# Mutating a minibinder against a poppy repeat protein

The target is a pentacotripeptide-repeat region of PRORP domain-containing protein from Papaver somniferum, possibly just one domain of it: MLRDSNVVPTVIAYNSLVNGLCSSGRLNEAKRVFDEMVSRGISADLITYNCIIDGHCQHGQWEEARRYFDAMLDRGVSPDTITFNILIDSHCKDGMTEDAWGLFKLMDKLNIKPDRITYDSMIDGLCLTGRLPEAVKLFDSMMDRGLKPDVISCNILMNGYCKGCKLDLCSYSIR

The starting binder has 68 residues: PSEEEEKRLRRPVIVEVEIKDFDSGQELLNRRRLTLDQALAVERFVNEKFRKILPNSEIILQIEPDNN

A model of the two together, with the target as the first chain:
């Protein structure tokens, strides 16, 4: 089906609207906009799916986020590093480290390259669930994969060495 | 380790790690109350890994008794 070039701003407009609604936590409205764009024959793309998935992840709606992830695959829209980073970070922050680890392995199996954000999220998740030796091993492997740990990566692992750390003492800005 | 060494290793300390990475411009101050054994693990990690990873940086680590 040929894309109607006169509606190129329409696709961009829908993506901007979905992103704005998701960022505001207006997920029901974002879903309605998503459904409208599809019903008008405007294909949701990678940006669309990443926005919707991120919105649901930010609100603890992991089952919905997974449904959109499956839907993007079913419709032939390939996930990218950003897609996986959204899912992995969300699962790690909620203590679902095994699910996040499964996503990390799937990412590698699909030949989608993890980046520094991917590794930082997994390392933090392993630390939060008391799996420090695995976190250190993963930290060391970053350099084998051509990624350079930075100050953020180092801080995540330092916090992993601390039991019972108070959040206030561990929160710092990075400029 | 002896009973006295285990007591020493569990005593509270204040650990402060300040990083100024001149390559990225990133700065960090991490200040925490730890047991001495945790603080020594952090110190070893900083010296064995961080200084190698961030070669153009200023990293200051201080361990002080927590007398509270």
């Amino acid at each position: 089906m040929l894309r109607d070039s006169n509606v190129v701003p329409t696709v961009i407009a829908y993506n901007s609207l979905v992103n704005g609604l998701c960022s505001s936590g207006r997920l029901n409205e974002a879903k309605r906009v998503f459904d409208e764009m599809v019903s008008r024959g405007i294909s949701a793309d990678l940006i669309t799916y990443n926005c919707i998935i991120d919105g649901h992840c930010q609100h603890g709606q992991w089952e919905e986020a997974r449904r959109y992830f499956d839907a993007m695959l079913d419709r032939g829209v390939s996930p990218d590093t950003i897609t996986f980073n959204i899912l992995i970070d969300s699962h790690c922050k909620d203590g679902m480290t095994e699910d996040a680890w499964g996503l990390f392995k799937l990412m590698d199996k699909l030949n989608i390259k993890p980046d520094r954000i991917t590794y930082d999220s997994m390392i933090d998740g392993l630390c939060l669930t008391g799996r420090l030796p695995e976190a250190v091993k993963l930290f060391d492997s970053m350099m084998d994969r051509g990624l350079k740990p930075d100050v953020i990566s180092c801080n995540i692992l330092m916090n992993g060495y601390c039991k019972g750390c108070k959040l206030d003492l561990c929160s710092y800005s990075i400029r | 380790p002896s009973e006295e060494e285990e007591k020493r290793l569990r005593r509270p300390v204040i650990v402060e790690v300040e990083i100024k990475d001149f390559d990225s411009g990133q700065e960090l101050l991490n200040r925490r109350r730890l047991t001495l054994d945790q603080a020594l693990a952090v110190e070893r990690f900083v010296n064995e890994k961080f200084r190698k990873i961030l070669p153009n940086s200023e990293i200051i680590l201080q361990i002080e008794p927590d007398n509270n």

The site is largely helical. Target residues F139, V151, C154, L157, M158, Y161 and C162 offer a hydrophobic surface, while D140, N155 and N159 supply polar partners. The binder meets them mainly with its second strand and second helix.

All structures and binding changes here are computed predictions, not measurements. Each mutant is compared with the parent sequence, meaning the best design so far.

## L29P

The L29P mutant's predicted affinity is lower than the parent's. Binder L29, in the second strand, only grazes target Y172, and the mutant cannot be placed reliably on the target. Proline lacks an amide hydrogen and restricts the backbone, so it may distort a strand whose neighboring residues do the binding.

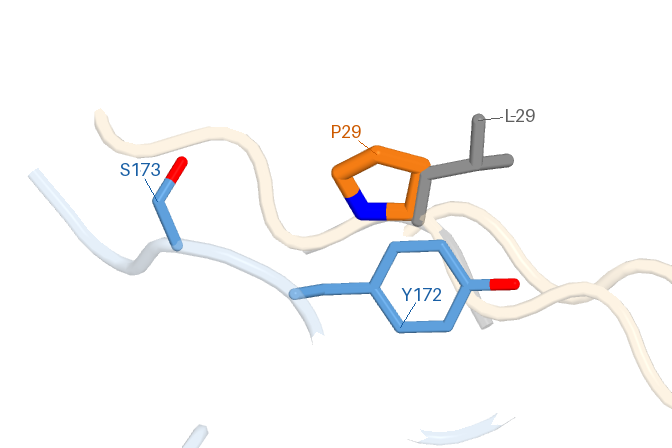
L29P laid onto the earlier design's pose, with the old side chain gray, the new one orange, and target Y172 and S173 blue. The close-ups each come from a single predicted structure, whose polar contacts are dashed; a bond that most other predictions lack is treated as absent in the text.

## Q26V

The binder bearing Q26V is predicted to engage the target less tightly. On the second strand, Q26 hydrogen-bonds to the backbone of target V151 and rests against V151 and I174. The mutant's position is uncertain, but valine's short, nonpolar side chain cannot make that bond.

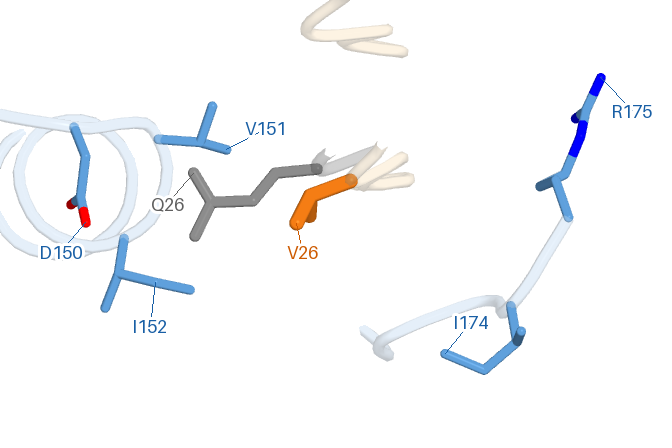
Q26V with target D150, V151, I152, I174 and R175.

## K49Q

With K49Q, the binder is expected to hold the target less firmly. K49, in the second helix, forms a salt bridge with target D140. No dependable arrangement emerges for the mutant, though losing the positive charge is a plausible cause.

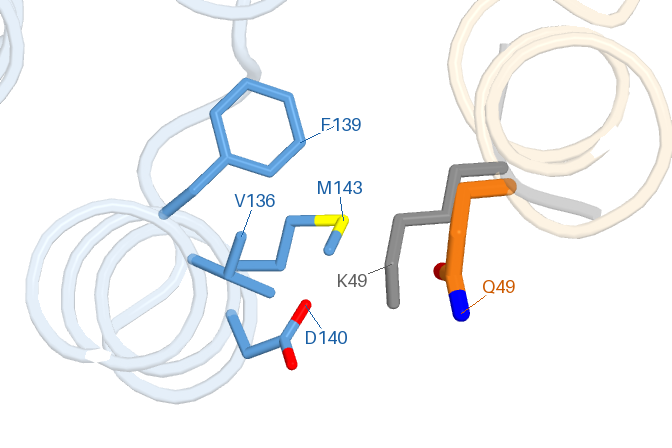
K49Q with target V136, F139, D140 and M143.

## L28E

For predicted binding, L28E is detrimental. Binder L28 extends from the second strand to target V151, N155 and Y172. Glutamate's contacts are unresolved, but a charge is probably costly to bury in this partly hydrophobic spot.

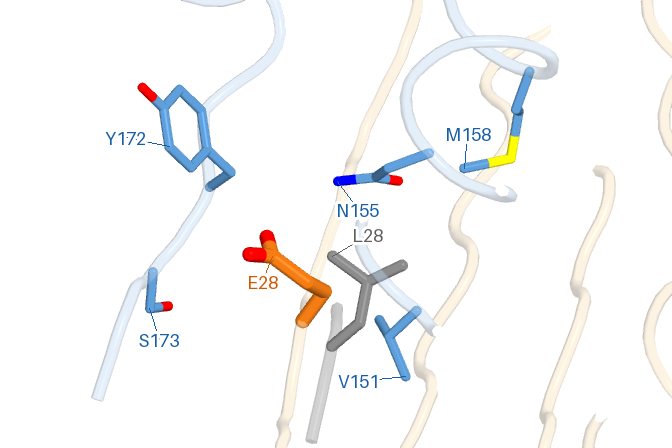
L28E with target V151, N155, M158, Y172 and S173.

## L28E+R31M

The L28E+R31M mutant's computed affinity is lower than the parent's. It again removes the leucine beside target V151, N155 and Y172, while binder R31, on the same strand, has no consistent target partner. The complex is again poorly defined, and methionine does not rescue L28E.

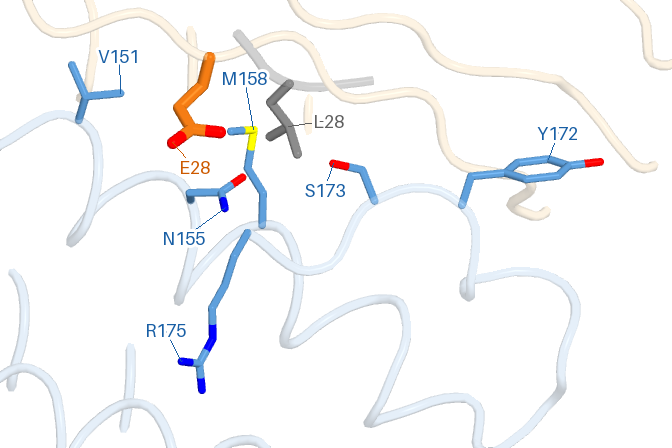
L28E in the double mutant, with target V151, N155, M158, Y172, S173 and R175.

## V17K

The binder bearing V17K is modelled as engaging less tightly. V17, on the first strand, touches target M158. Where lysine ends up is unclear, but its charged tip seems a poor partner for methionine.

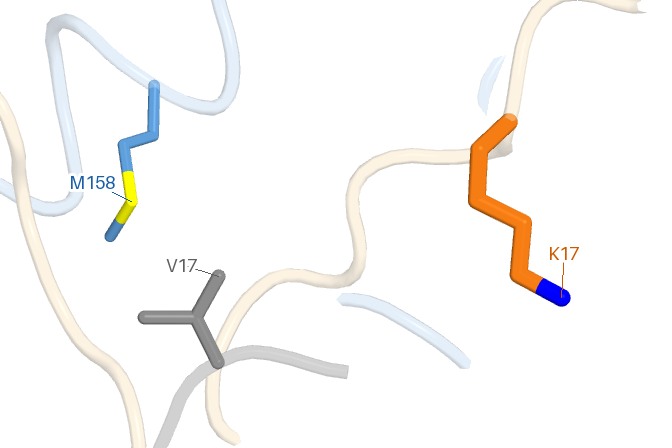
V17K laid onto the earlier design's pose, with target M158.

## D21E+E27D

With D21E+E27D, the predicted hold is weaker. Binder D21, on the first strand, brushes target V151, and E27, on the second, forms a salt bridge with target R175. Both mutations preserve charge but alter reach. Aspartate might fall short of R175, although without a trustworthy complex or single mutants, neither change can be blamed.

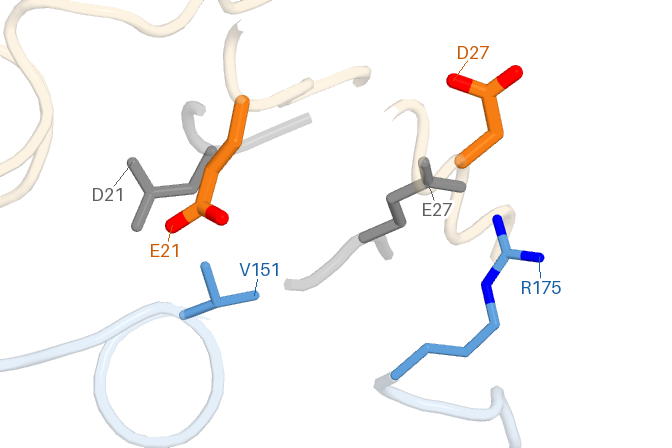
D21E+E27D laid onto the earlier design's pose, with target V151 and R175.

## F50W+I53M

F50W+I53M is predicted to be detrimental to binding. In the second helix, F50 lies against target C154 and M158, and I53 against F139, M143 and P149. The mutant has no clear docking position. Tryptophan may be too bulky, or flexible methionine may fit less snugly. The starting design remains the parent sequence.

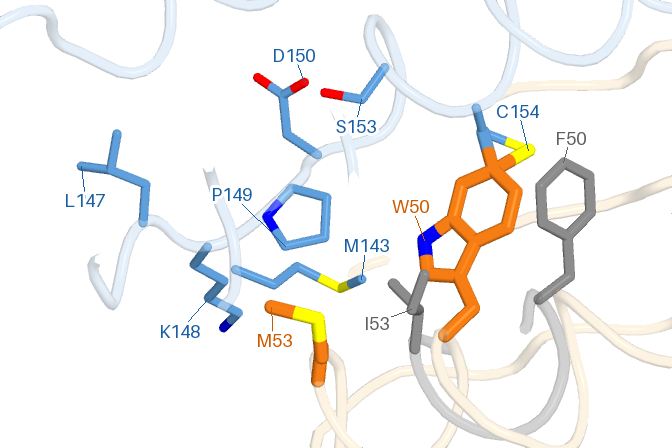
F50W+I53M with target M143, L147, K148, P149, D150, S153 and C154.

## R32Q+D37F

The R32Q+D37F mutant's predicted affinity is higher than the parent's, and the binder shifts on the target. On the second strand, Q32 keeps arginine's hydrogen bond to target N159 but loses its contact with C162. In the second helix, D37 has no steady partner, whereas F37 settles against target C165, K166 and L167.

That new nonpolar packing is an appealing explanation, though neither mutation is tested alone. Both are carried forward.

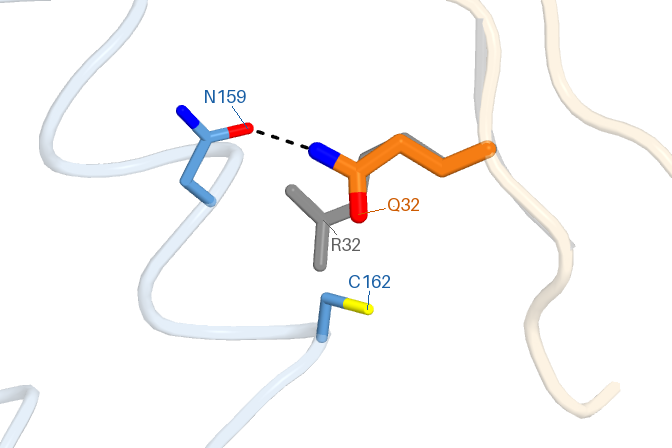
R32Q, with the old binder laid onto the new pose, beside target N159 and C162.

## F50V

The binder bearing F50V is predicted to engage the target far more tightly. In the second helix, F50 touches target C154 and M158, while valine touches only C154. Nearby, however, binder F45 gains contact with target F139 and C154, and binder V42 with Y161. On the strand, N30 loses contact with target M158, and Q32 loses its hydrogen bond to N159.

A smaller side chain may let the whole helix seat better, which would also fit the F50W+I53M result. F50V joins the parent sequence.

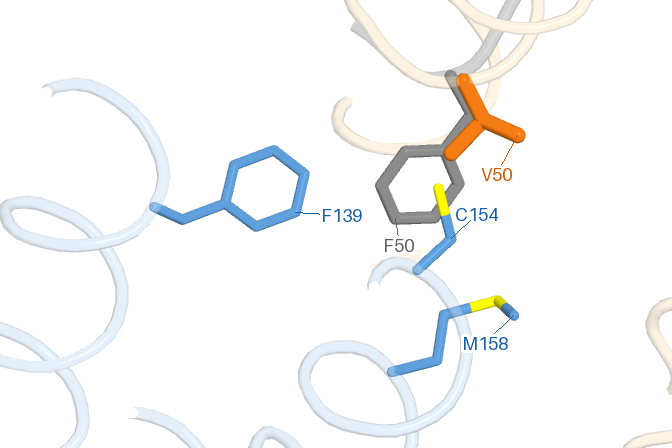
F50V with target F139, C154 and M158.

## R10K+V17M

With R10K+V17M, the binder is expected to hold the target less firmly. Position 10, in the first helix, still meets target L167, and position 17 still meets M158. Binder N30 even gains contact with M158, and Q32 with N159 and C162. The contacts do not explain the decline, and the pair is dropped.

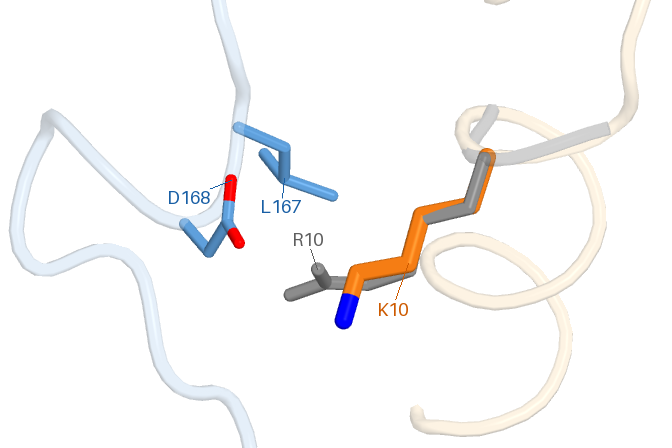
R10K with target L167 and D168.

## L34I

For predicted binding, L34I is beneficial. Either side chain, on the second strand, lies against target C162. With isoleucine, binder Q32 regains its hydrogen bond to target N159 and touches C162, while binder V42 loses Y161. Beta-branched residues suit strands, so isoleucine may steady this stretch. L34I is carried forward.

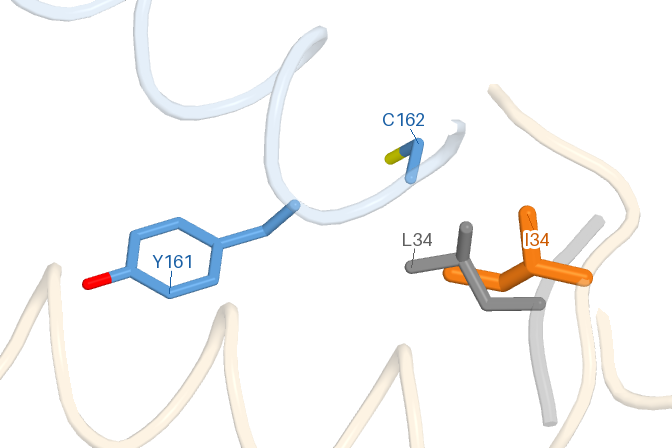
L34I with target Y161 and C162.

## F37Y

The F37Y mutant's computed affinity is about the same as the parent's. Tyrosine keeps the ring's contacts with target C165, K166, L167 and C170, reaches I174, and hydrogen-bonds to the backbone of C170. That bond may merely repay the cost of taking a hydroxyl out of water. The parent keeps F37.

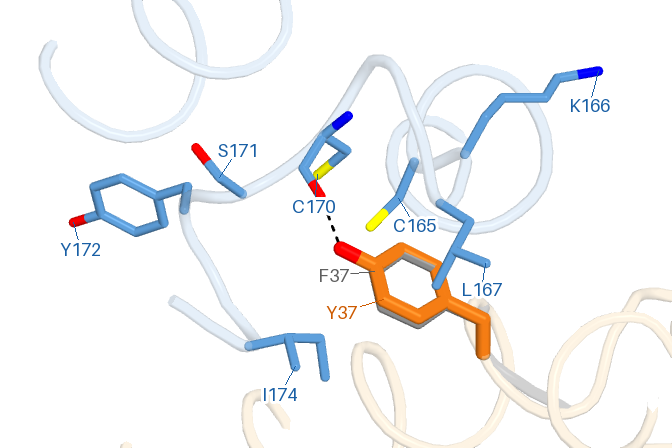
F37Y with target C165, K166, L167, C170, S171, Y172 and I174.

## L54F

The binder bearing L54F is predicted to engage about as tightly as the parent. L54, in a binder loop, leans on target D150 and V151. Phenylalanine does the same and also reaches C154, suggesting that there is room for a ring but leucine already suffices. L54 stays.

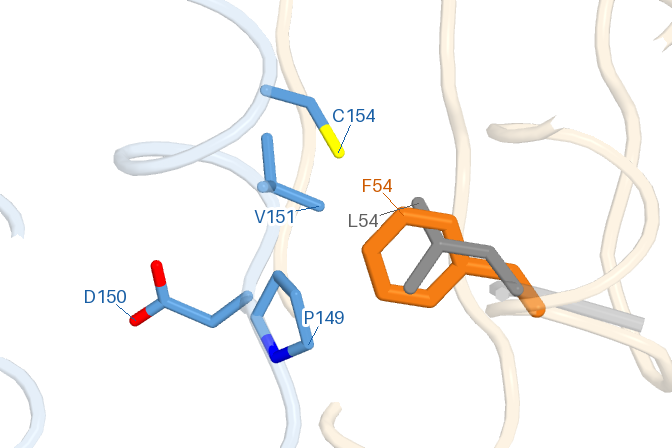
L54F with target P149, D150, V151 and C154.

## L28K+N30H

With L28K+N30H, the modelled hold is less firm. On the second strand, K28 retains leucine's contact with target N155 but loses V151. H30 preserves asparagine's hydrogen bonds to target N155 and N159 and adds packing against N159 and C162. As with L28E, trading leucine for a charge may be the problem, but histidine's effect is not isolated. Neither mutation is kept.

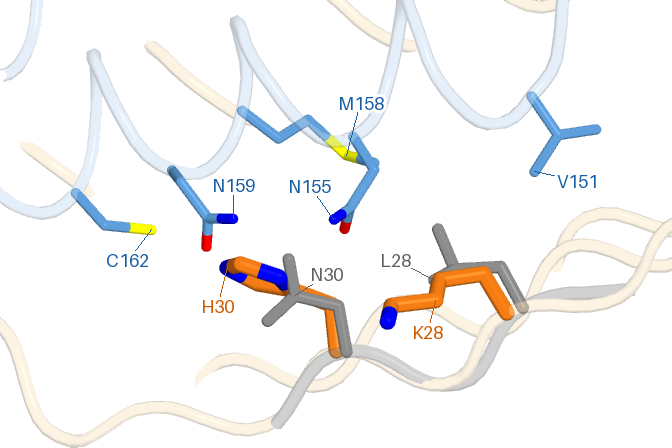
L28K+N30H with target V151, N155, M158, N159 and C162.

## The final design: R32Q+L34I+D37F+F50V

The best design overall, predicted to bind far better than the start, is: PSEEEEKRLRRPVIVEVEIKDFDSGQELLNRQRITLFQALAVERFVNEKVRKILPNSEIILQIEPDNN

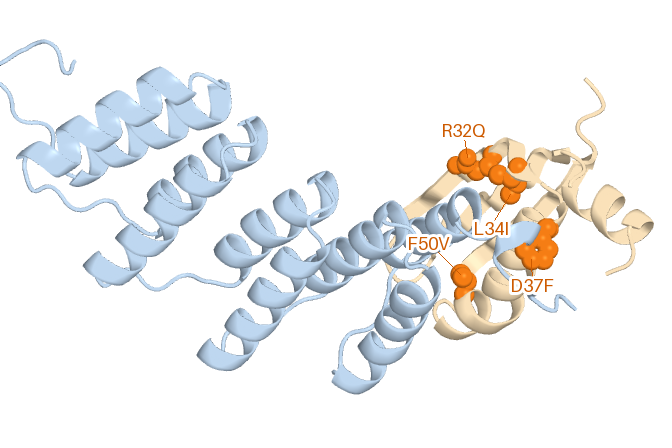
The final complex, with the target pale blue, the binder pale orange, and side chains that differ from the start as orange spheres.

## What this target wants from a binder

The predictions favor a hydrophobic helix face with carefully sized side chains. Binder F45 sits at its center, against target F139, C154, L157, M158 and Y161, supported by A41, V42 and I53. Position 50 does far better with valine than with phenylalanine. At position 37, either phenylalanine or tyrosine covers the target patch around C165 and L167, and position 54 accepts leucine or phenylalanine.

On the binder's strands, the favored design has nonpolar V17, L28 and I34 facing target M158, V151 and C162, respectively. Amide side chains supply hydrogen bonds: Q26 to target D150 and the V151 backbone, N30 to N155 and N159, and Q32 to N159. From the helix, a positive K49 pairs with target D140.

The predictions argue against proline at binder position 29, lysine at 17, a charge at 28, and removing the polar group at 26 or the charge at 49. Extra contacts alone are a poor guide, since several mutants add them with no gain in predicted binding.